# A nanobody against a Bacillota HMA domain

An asparagine sits where a helix gives way to a loop on the target, an HMA domain-containing protein from Bacillota. The binder is a nanobody that faces this corner with its CDR loops and framework. Nothing here is measured experimentally: structures and binding effects are all computational predictions.

Target: MGCCSSKREGHTAAAGAGDGVVTTQVRAAGMSCQHCVMAIKKSVGNLPGVKDVNVDLATGLVTVAHSATGPDREAIRGAIREAGYEPED

Starting nanobody: QVQLQESGGGLVQPGGSLRLSCIASGRISSISNMGWFRQVPGKERTFVSGIRWDSGGAYYVNSVKGRFTISRDRAKNTVYLQMNSLKPEDTAVYYCAAWSYGSPPSYWGQGTQVTVSS

Predicted structure:
């Protein structure tokens, strides 16, 4: 069994907003190790207004805290693709 | 310090095209990304597209993906936004912006008006 497999529907309602920061979750396929985590964090972190990026290998969930006026879900999905992984949702 | 100067805005009909340019000057080594935001009256400035200065990796929000193309010319310290298939919803003041990894935009141009109307 590899590091992880994307078997779960990952999107849920975000926590309530504060100070113009929102949380977006995107599930990504193909993550297997810490190199995957670092690559995604680096790519997503280049988007403007990203405050934090968490990647959960067990679930494949990429959780991004960012400004409401910065990236949207598609820009985040694009950054995941740039890192070499396929967004599932 | 980095100064940004936009150009290329104007009035076009729906379906038309425009190309925006943004020339950067000053201490360009202090930035890692450039891109475009836009603002409609009464609303906040929102991200449109960005490009990593060193790699050329490009990012787009959903509403412009497939219609807009961002590019850069490192020799001229210039970023371009080619806007095709323009819609009335694209009407806004477009601002060039620059930022470092992990930071909100630190530098802004003065804006260039794009108006899409029949």
């Amino acid at each position: 069994m590899g590091c992880c497999s994307s078997k779960r529907e990952g999107h849920t309602a975000a926590a309530g907003a504060g100070d113009g920061v929102v949380t977006t979750q995107v599930r990504a396929a193909g993550m297997s190790c810490q190199h995957c985590v670092m690559a995604i964090k680096k790519s997503v972190g280049n988007l403007p207004g990203v405050k934090d990026v968490n990647v959960d290998l067990a679930t494949g969930l990429v959780t991004v805290a960012h400004s409401a006026t910065g990236p949207d879900r598609e820009a985040i999905r694009g950054a995941i693709r740039e890192a070499g992984y396929e967004p599932e949702d | 310090q980095v100064q940004l100067q936009e150009s290329g805005g104007g009035l076009v009909q729906p379906g038309g095209s425009l190309r925006l340019s943004c020339i950067a000057s000053g201490r360009i080594s202090s930035i890692s990304n450039m891109g475009w935001f836009r603002q409609v009256p009464g609303k906040e400035r929102t991200f449109v597209s960005g490009i990593r200065w060193d790699s050329g990796g490009a990012y787009y929000v959903n509403s412009v993906k497939g219609r807009f193309t961002i590019s850069r010319d490192r020799a001229k310290n210039t970023v371009y936004l080619q806007m095709n298939s323009l819609k009335p919803e694209d009407t806004a003041v477009y601002y060039c912006a620059a930022w470092s990894y992990g930071s909100p935009p630190s530098y802004w141009g003065q804006g260039t008006q794009v108006t899409v109307s029949s």

Numbering is sequential along each chain, with no antibody scheme. Each mutant is made from, and compared with, the incumbent, the best design so far.

## Around the target's Asn46

The binder's Asn33, in CDR1, hydrogen-bonds to the target's Asn46. Is predicted binding diminished with phenylalanine in place of Asn33?

Yes, greatly, and the starting design stays. The mutant cannot be placed reliably on the target. A bulky ring with no hydrogen-bonding groups is probably a poor substitute for the small amide.

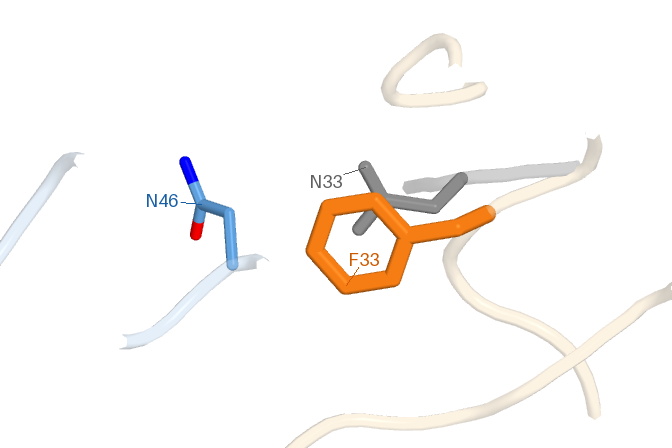
Phenylalanine in place of Asn33 near the target's Asn46, with the old side chain gray, the new one orange and target residues blue. The close-ups each come from a single predicted structure, whose polar contacts are dashed; some don't hold up in repeat predictions, and the text doesn't count them.

Trp99, in CDR3, hydrogen-bonds to the backbone of the target's Asn46 and rests against its Pro48. With tyrosine in place of Trp99, is the binder expected to hold on any differently?

Yes, it loses hold badly in the prediction, and Trp99 stays. No dependable binding arrangement emerges. Tryptophan offers a broad face and an NH donor together, a geometry that tyrosine probably cannot reproduce.

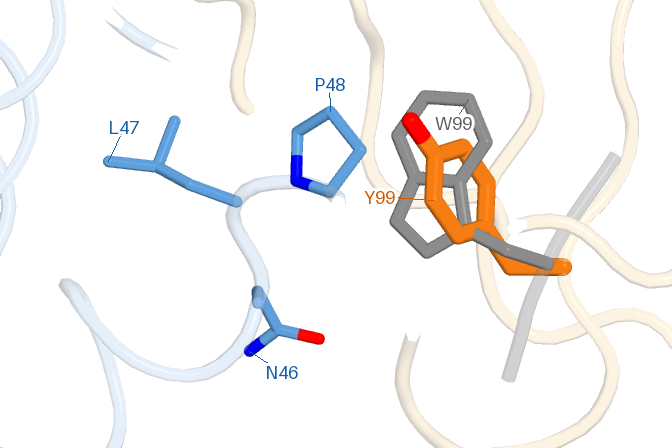
Tyrosine in place of Trp99, laid onto the earlier pose beside the target's Asn46, Leu47 and Pro48.

Tyr101, also in CDR3, hydrogen-bonds to the backbone of the target's Lys41 and lies against Lys42, Gly45 and Asn46. Compare proline in place of Tyr101 with the incumbent: which is predicted to bind more tightly?

The mutant, which becomes the incumbent. Of those contacts, Pro101 keeps only the one with Asn46, so they do not explain the gain. Proline restricts the backbone and may steady CDR3 in a useful shape.

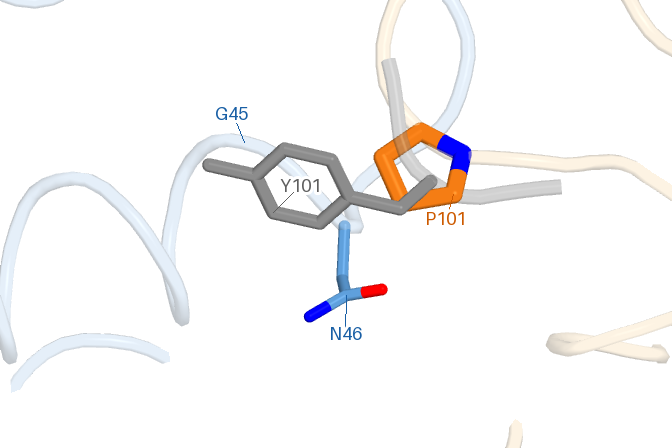
Proline in place of Tyr101, with the old binder laid onto the new pose near the target's Gly45 and Asn46.

## CDR2 and CDR1 against the helices

Gly57, in CDR2, only grazes the target's helical Glu82. Does serine in place of Gly57 enhance predicted binding?

No, it reduces it, and Gly57 stays. Ser57 presses against Glu82 and hydrogen-bonds to it, while the binder's Phe47 gains contact with the target's Pro71. These additions do not explain the loss; perhaps the loop needs glycine's backbone freedom.

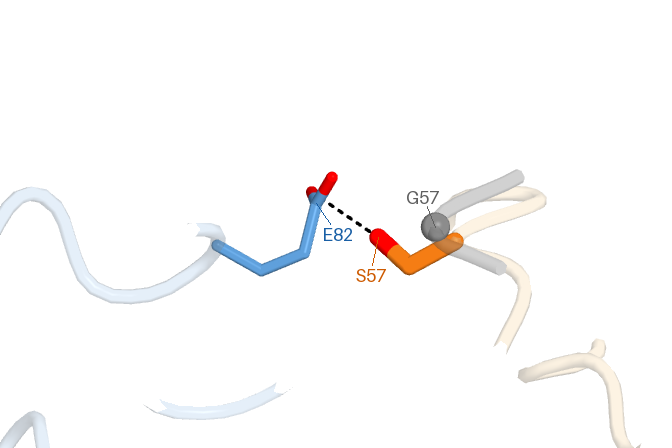
Serine in place of Gly57 beside the target's Glu82.

In the incumbent, Asn33 both touches and hydrogen-bonds to the target's Asn46. Is modelled binding diminished with lysine in place of Asn33?

Yes, severely, and the swap is dropped. The complex becomes too uncertain to read. Lysine can donate hydrogen bonds, but it is long and charged, so this failure and phenylalanine's together suggest a need for a short, neutral, polar group.

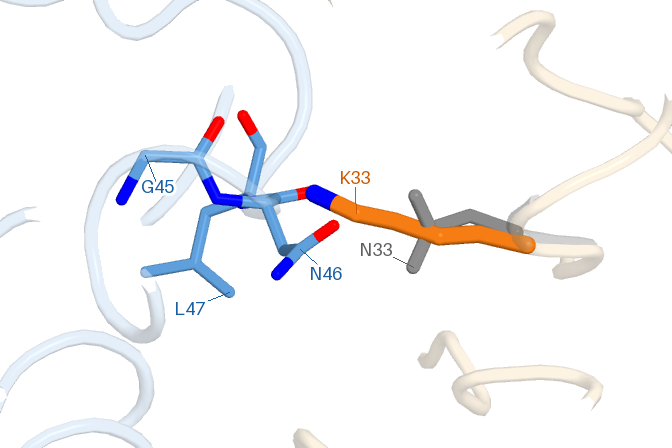
Lysine in place of Asn33, laid onto the earlier pose near the target's Gly45, Asn46 and Leu47.

## CDR3 along the helix end and loop

The binder's Pro101 rests on the target's Asn46. With phenylalanine in place of Pro101, does the predicted hold change?

Yes, it is far weaker, and proline stays. The mutant finds no convincing placement. Losing proline's rigidity may contribute, but bulk alone cannot be the reason, since the similarly sized tyrosine gave a defined complex at the start.

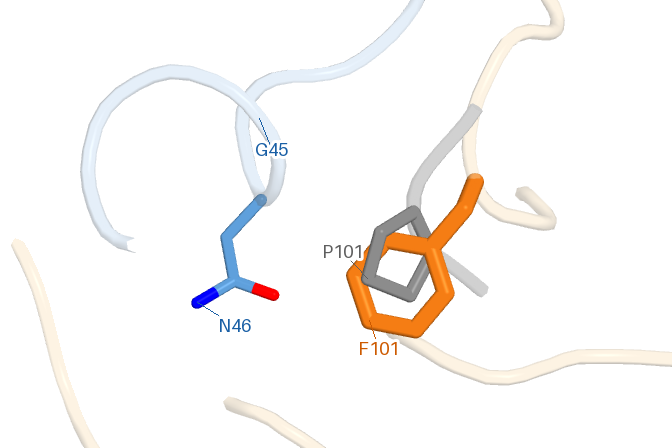
Phenylalanine in place of Pro101 near the target's Gly45 and Asn46.

The binder's Pro105 lies against the target's Pro48. Between the incumbent and a mutant with tyrosine in place of Pro105, which is expected to bind more tightly?

The incumbent, by a wide margin. The mutant's position on the target is unresolved. A compact proline probably both shapes CDR3 and fits against Pro48, whereas tyrosine frees the backbone and needs more room.

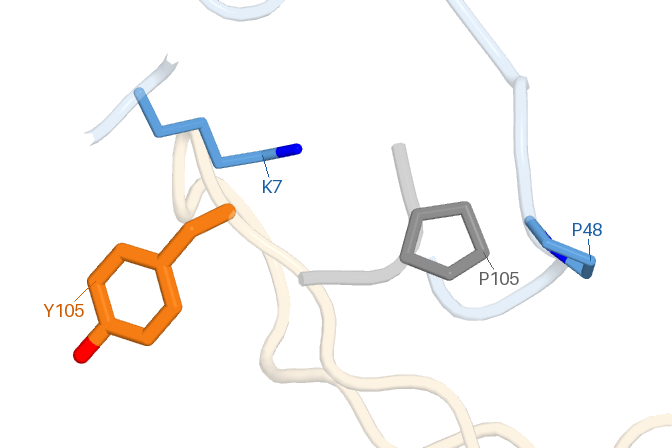
Tyrosine in place of Pro105, laid onto the earlier pose with the target's Lys7 and Pro48.

The binder's Ser103 just brushes Gly49 in the target's loop. Does glycine in place of Ser103 enhance computed binding?

Yes, it does, and this mutant becomes the incumbent. Gly103 forms a backbone-to-backbone hydrogen bond with Gly49. Removing the side chain likely lets the main chain turn or approach closely enough to pair.

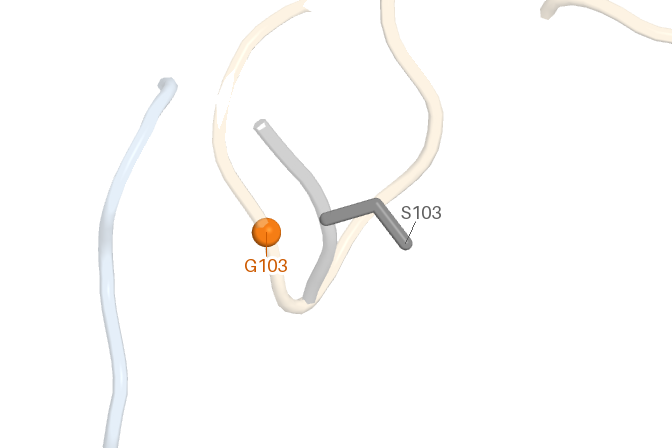
Glycine in place of Ser103, with no target residue close enough to be drawn.

## The outer part of CDR2

The binder's Asp54 makes no lasting contact with the target. Is predicted binding diminished with glutamate in place of Asp54?

No, it is about the same, and the incumbent stays. Glu54 finds no steady partner either. Lengthening a side chain away from the interface, with its charge unchanged, probably makes little difference to the target.

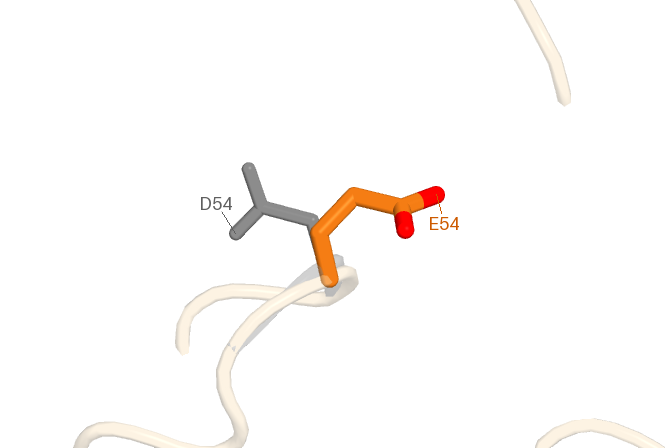
Glutamate in place of Asp54, with the old binder laid onto the new pose and no target residue near enough to draw.

## The loops facing Gly45 to Pro48

Trp99 still links the backbone of the target's Asn46 with Pro48. With leucine in place of Trp99, is the binder predicted to hold on differently?

Yes, it holds far less well, and tryptophan stays. No trustworthy complex results. Leucine is hydrophobic but has neither a flat ring nor a side-chain donor. With tyrosine also failing, the site appears to want the indole itself.

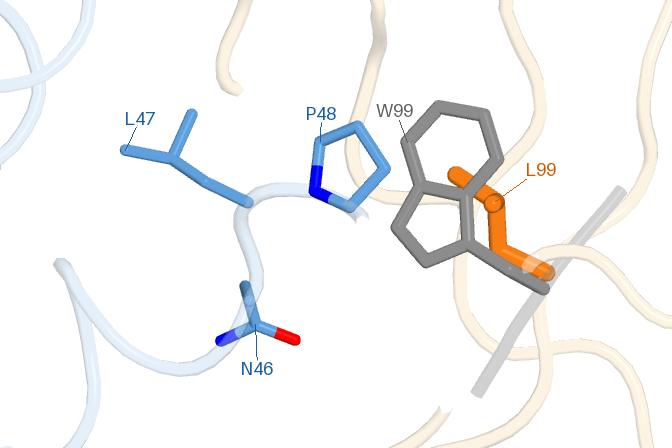
Leucine in place of Trp99, laid onto the earlier pose beside the target's Asn46, Leu47 and Pro48.

Pro101 still sits against the target's Asn46. Compare threonine in place of Pro101 with the incumbent: which has the tighter predicted binding?

The incumbent does, and it stays. Thr101 only skims Gly45 and Asn46. The binder's Gly102 gains a backbone hydrogen bond with Gly45, but Asn33 loses its bond to Asn46. Proline may therefore help keep the surrounding residues aligned.

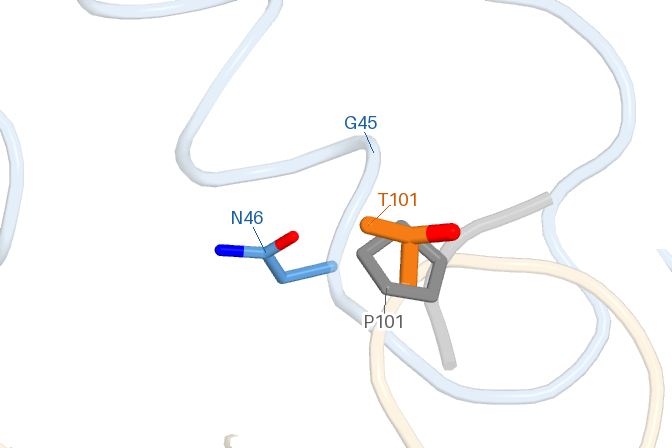
Threonine in place of Pro101 near the target's Gly45 and Asn46.

One mutant combines threonine in place of Ile31, glutamine in place of Arg52, threonine in place of Ala58 and leucine in place of Gly102. Ile31, in CDR1, has no steady contact. In CDR2, Arg52 leans on the target's Asn46 near the like-charged Lys42, and Ala58 grazes Glu82. Gly102 brushes Gly45 and Val50. Do these swaps enhance predicted binding?

Yes, and all four are carried forward. Leu102 settles against Gly45 and hydrogen-bonds to it, backbone to backbone. Thr31 and Gln52 lightly touch Asn46, and Thr58 lightly touches Glu82. The binder's Tyr59 gains a hydrogen bond to Ser43 and contact with Asn46, its Phe47 reaches the target's Leu47, and Pro101 eases away from Asn46. Relieved charge repulsion and a closer fit at Gly45 may both help, but no swap can be credited alone.

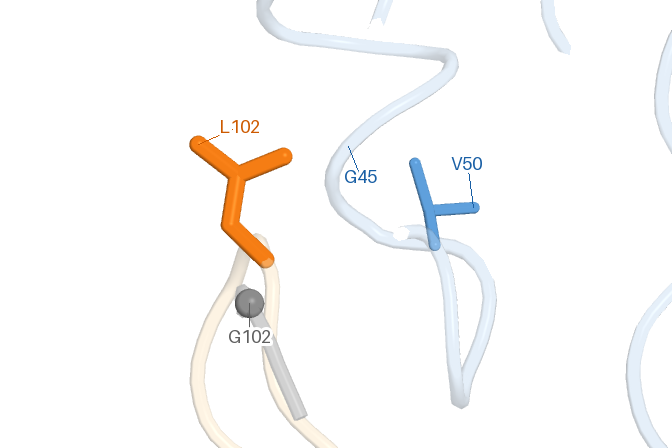
Leucine in place of Gly102 near the target's Gly45 and Val50.

## Across CDR2 and CDR3

Another mutant has histidine in place of Tyr59, isoleucine in place of Pro101, serine in place of Leu102 and lysine in place of Pro104. Tyr59 hydrogen-bonds to the target's Ser43 and nestles among Asn46, Leu47, Ala79 and Glu82. Leu102 holds Gly45, Pro101 skims Gly45 and Asn46, and Pro104 skims Gly49. Is predicted binding diminished?

Yes, sharply, and none of the swaps is kept. The mutant has no reliable placement. Shortening a well-connected tyrosine, removing leucine's nonpolar surface or losing the prolines could each be responsible.

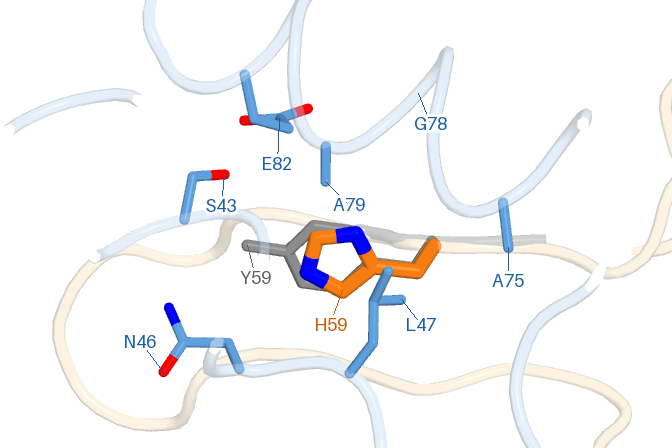
Histidine in place of Tyr59, laid onto the earlier pose among target residues including Ser43, Asn46, Leu47, Ala79 and Glu82.

Gly57 still barely reaches the target's Glu82. With leucine in place of Gly57, does the modelled hold change?

Yes, it weakens, and glycine stays. Leu57 lies against Glu82, but the binder's Tyr59 loses that contact and its Tyr60 loses a backbone hydrogen bond with the target's Ala75. Since polar serine and nonpolar leucine both fare worse, adding a side chain here may itself disturb how CDR2 sits.

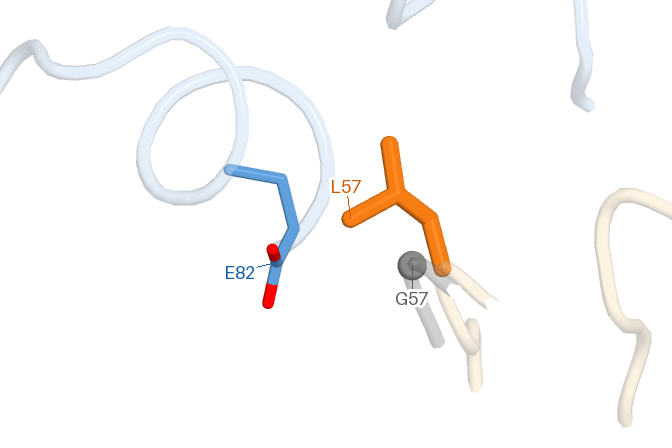
Leucine in place of Gly57 beside the target's Glu82.

The binder's Pro104 makes only glancing contact with the target's Gly49. Which is predicted to bind more tightly, the incumbent or a mutant with leucine in place of Pro104?

The incumbent, which stays. Leu104 merely brushes Gly49 and Lys51. The contacts explain little, but proline may support the turn that presents Gly103 to the target.

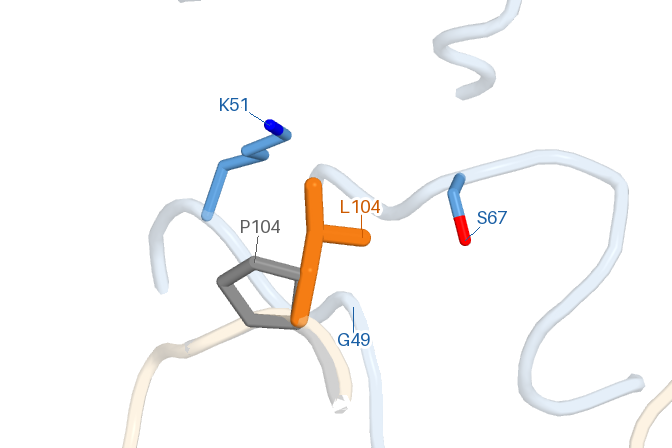
Leucine in place of Pro104 near the target's Gly49, Lys51 and Ser67.

Consider tryptophan in place of Asn33, tyrosine in place of Gly57, phenylalanine in place of Tyr59 and leucine in place of Pro101. Asn33 now hydrogen-bonds to the target's Asn46, including its backbone. Tyr59 bonds to Ser43 and bridges the helices, Gly57 grazes Glu82, and Pro101 grazes Gly45 and Asn46. Does this combination enhance predicted binding?

No, it reduces it greatly, and the incumbent stays. No credible complex forms. Phenylalanine lacks the hydroxyl for Ser43, and the other swaps alter positions already sensitive on their own, so the blame cannot be assigned.

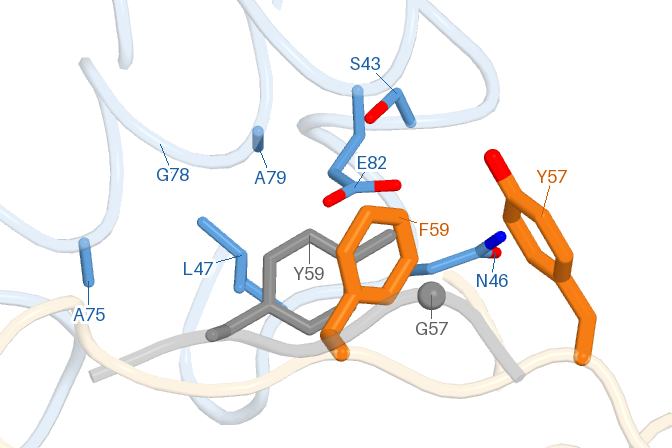
Phenylalanine in place of Tyr59 and tyrosine in place of Gly57, near target residues including Ser43, Asn46, Ala79 and Glu82.

## The whole interface

The best design carries Thr31, Gln52, Thr58, Pro101, Leu102 and Gly103. It is predicted to bind far better than the start, with a confidently modelled interface.

Final nanobody: QVQLQESGGGLVQPGGSLRLSCIASGRISSTSNMGWFRQVPGKERTFVSGIQWDSGGTYYVNSVKGRFTISRDRAKNTVYLQMNSLKPEDTAVYYCAAWSPLGPPSYWGQGTQVTVSS

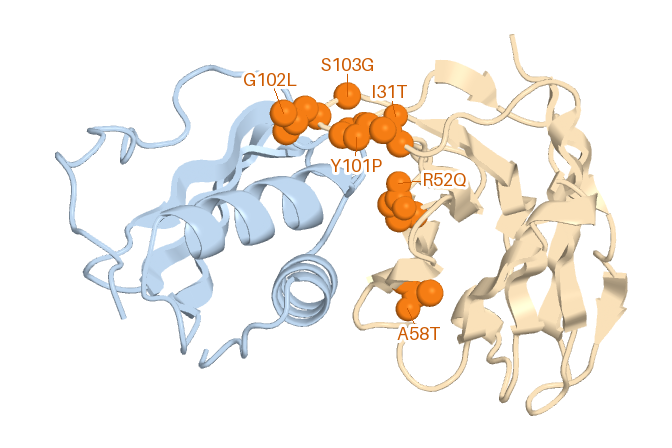
The final complex, with the target pale blue, the binder pale orange and side chains that differ from the start as orange spheres.

The predictions favor a binder centred on the target's stretch from Gly45 to Gly49. Asn46 wants a small amide at binder position 33 and an indole at 99, which also covers Leu47 and Pro48. CDR3 does best with prolines at 101, 104 and 105, and with glycine at 103 pairing with the backbone of Gly49. Leu102 against Gly45 and neutral Gln52 belong to the favored design, though neither is tested alone.

Tyr59 supplies a ring between the helices and a hydroxyl for Ser43. The framework, never varied, adds aromatic Phe37 and Phe47 against the target's Pro48, contacts with Thr69, Asp72 and Ala75, and a salt bridge from Lys65 to the target's Glu74.

The predictions argue against bulk or positive charge at binder position 33, smaller substitutes for Trp99, replacing the CDR3 prolines, and adding a side chain at 57, even one that makes a new contact.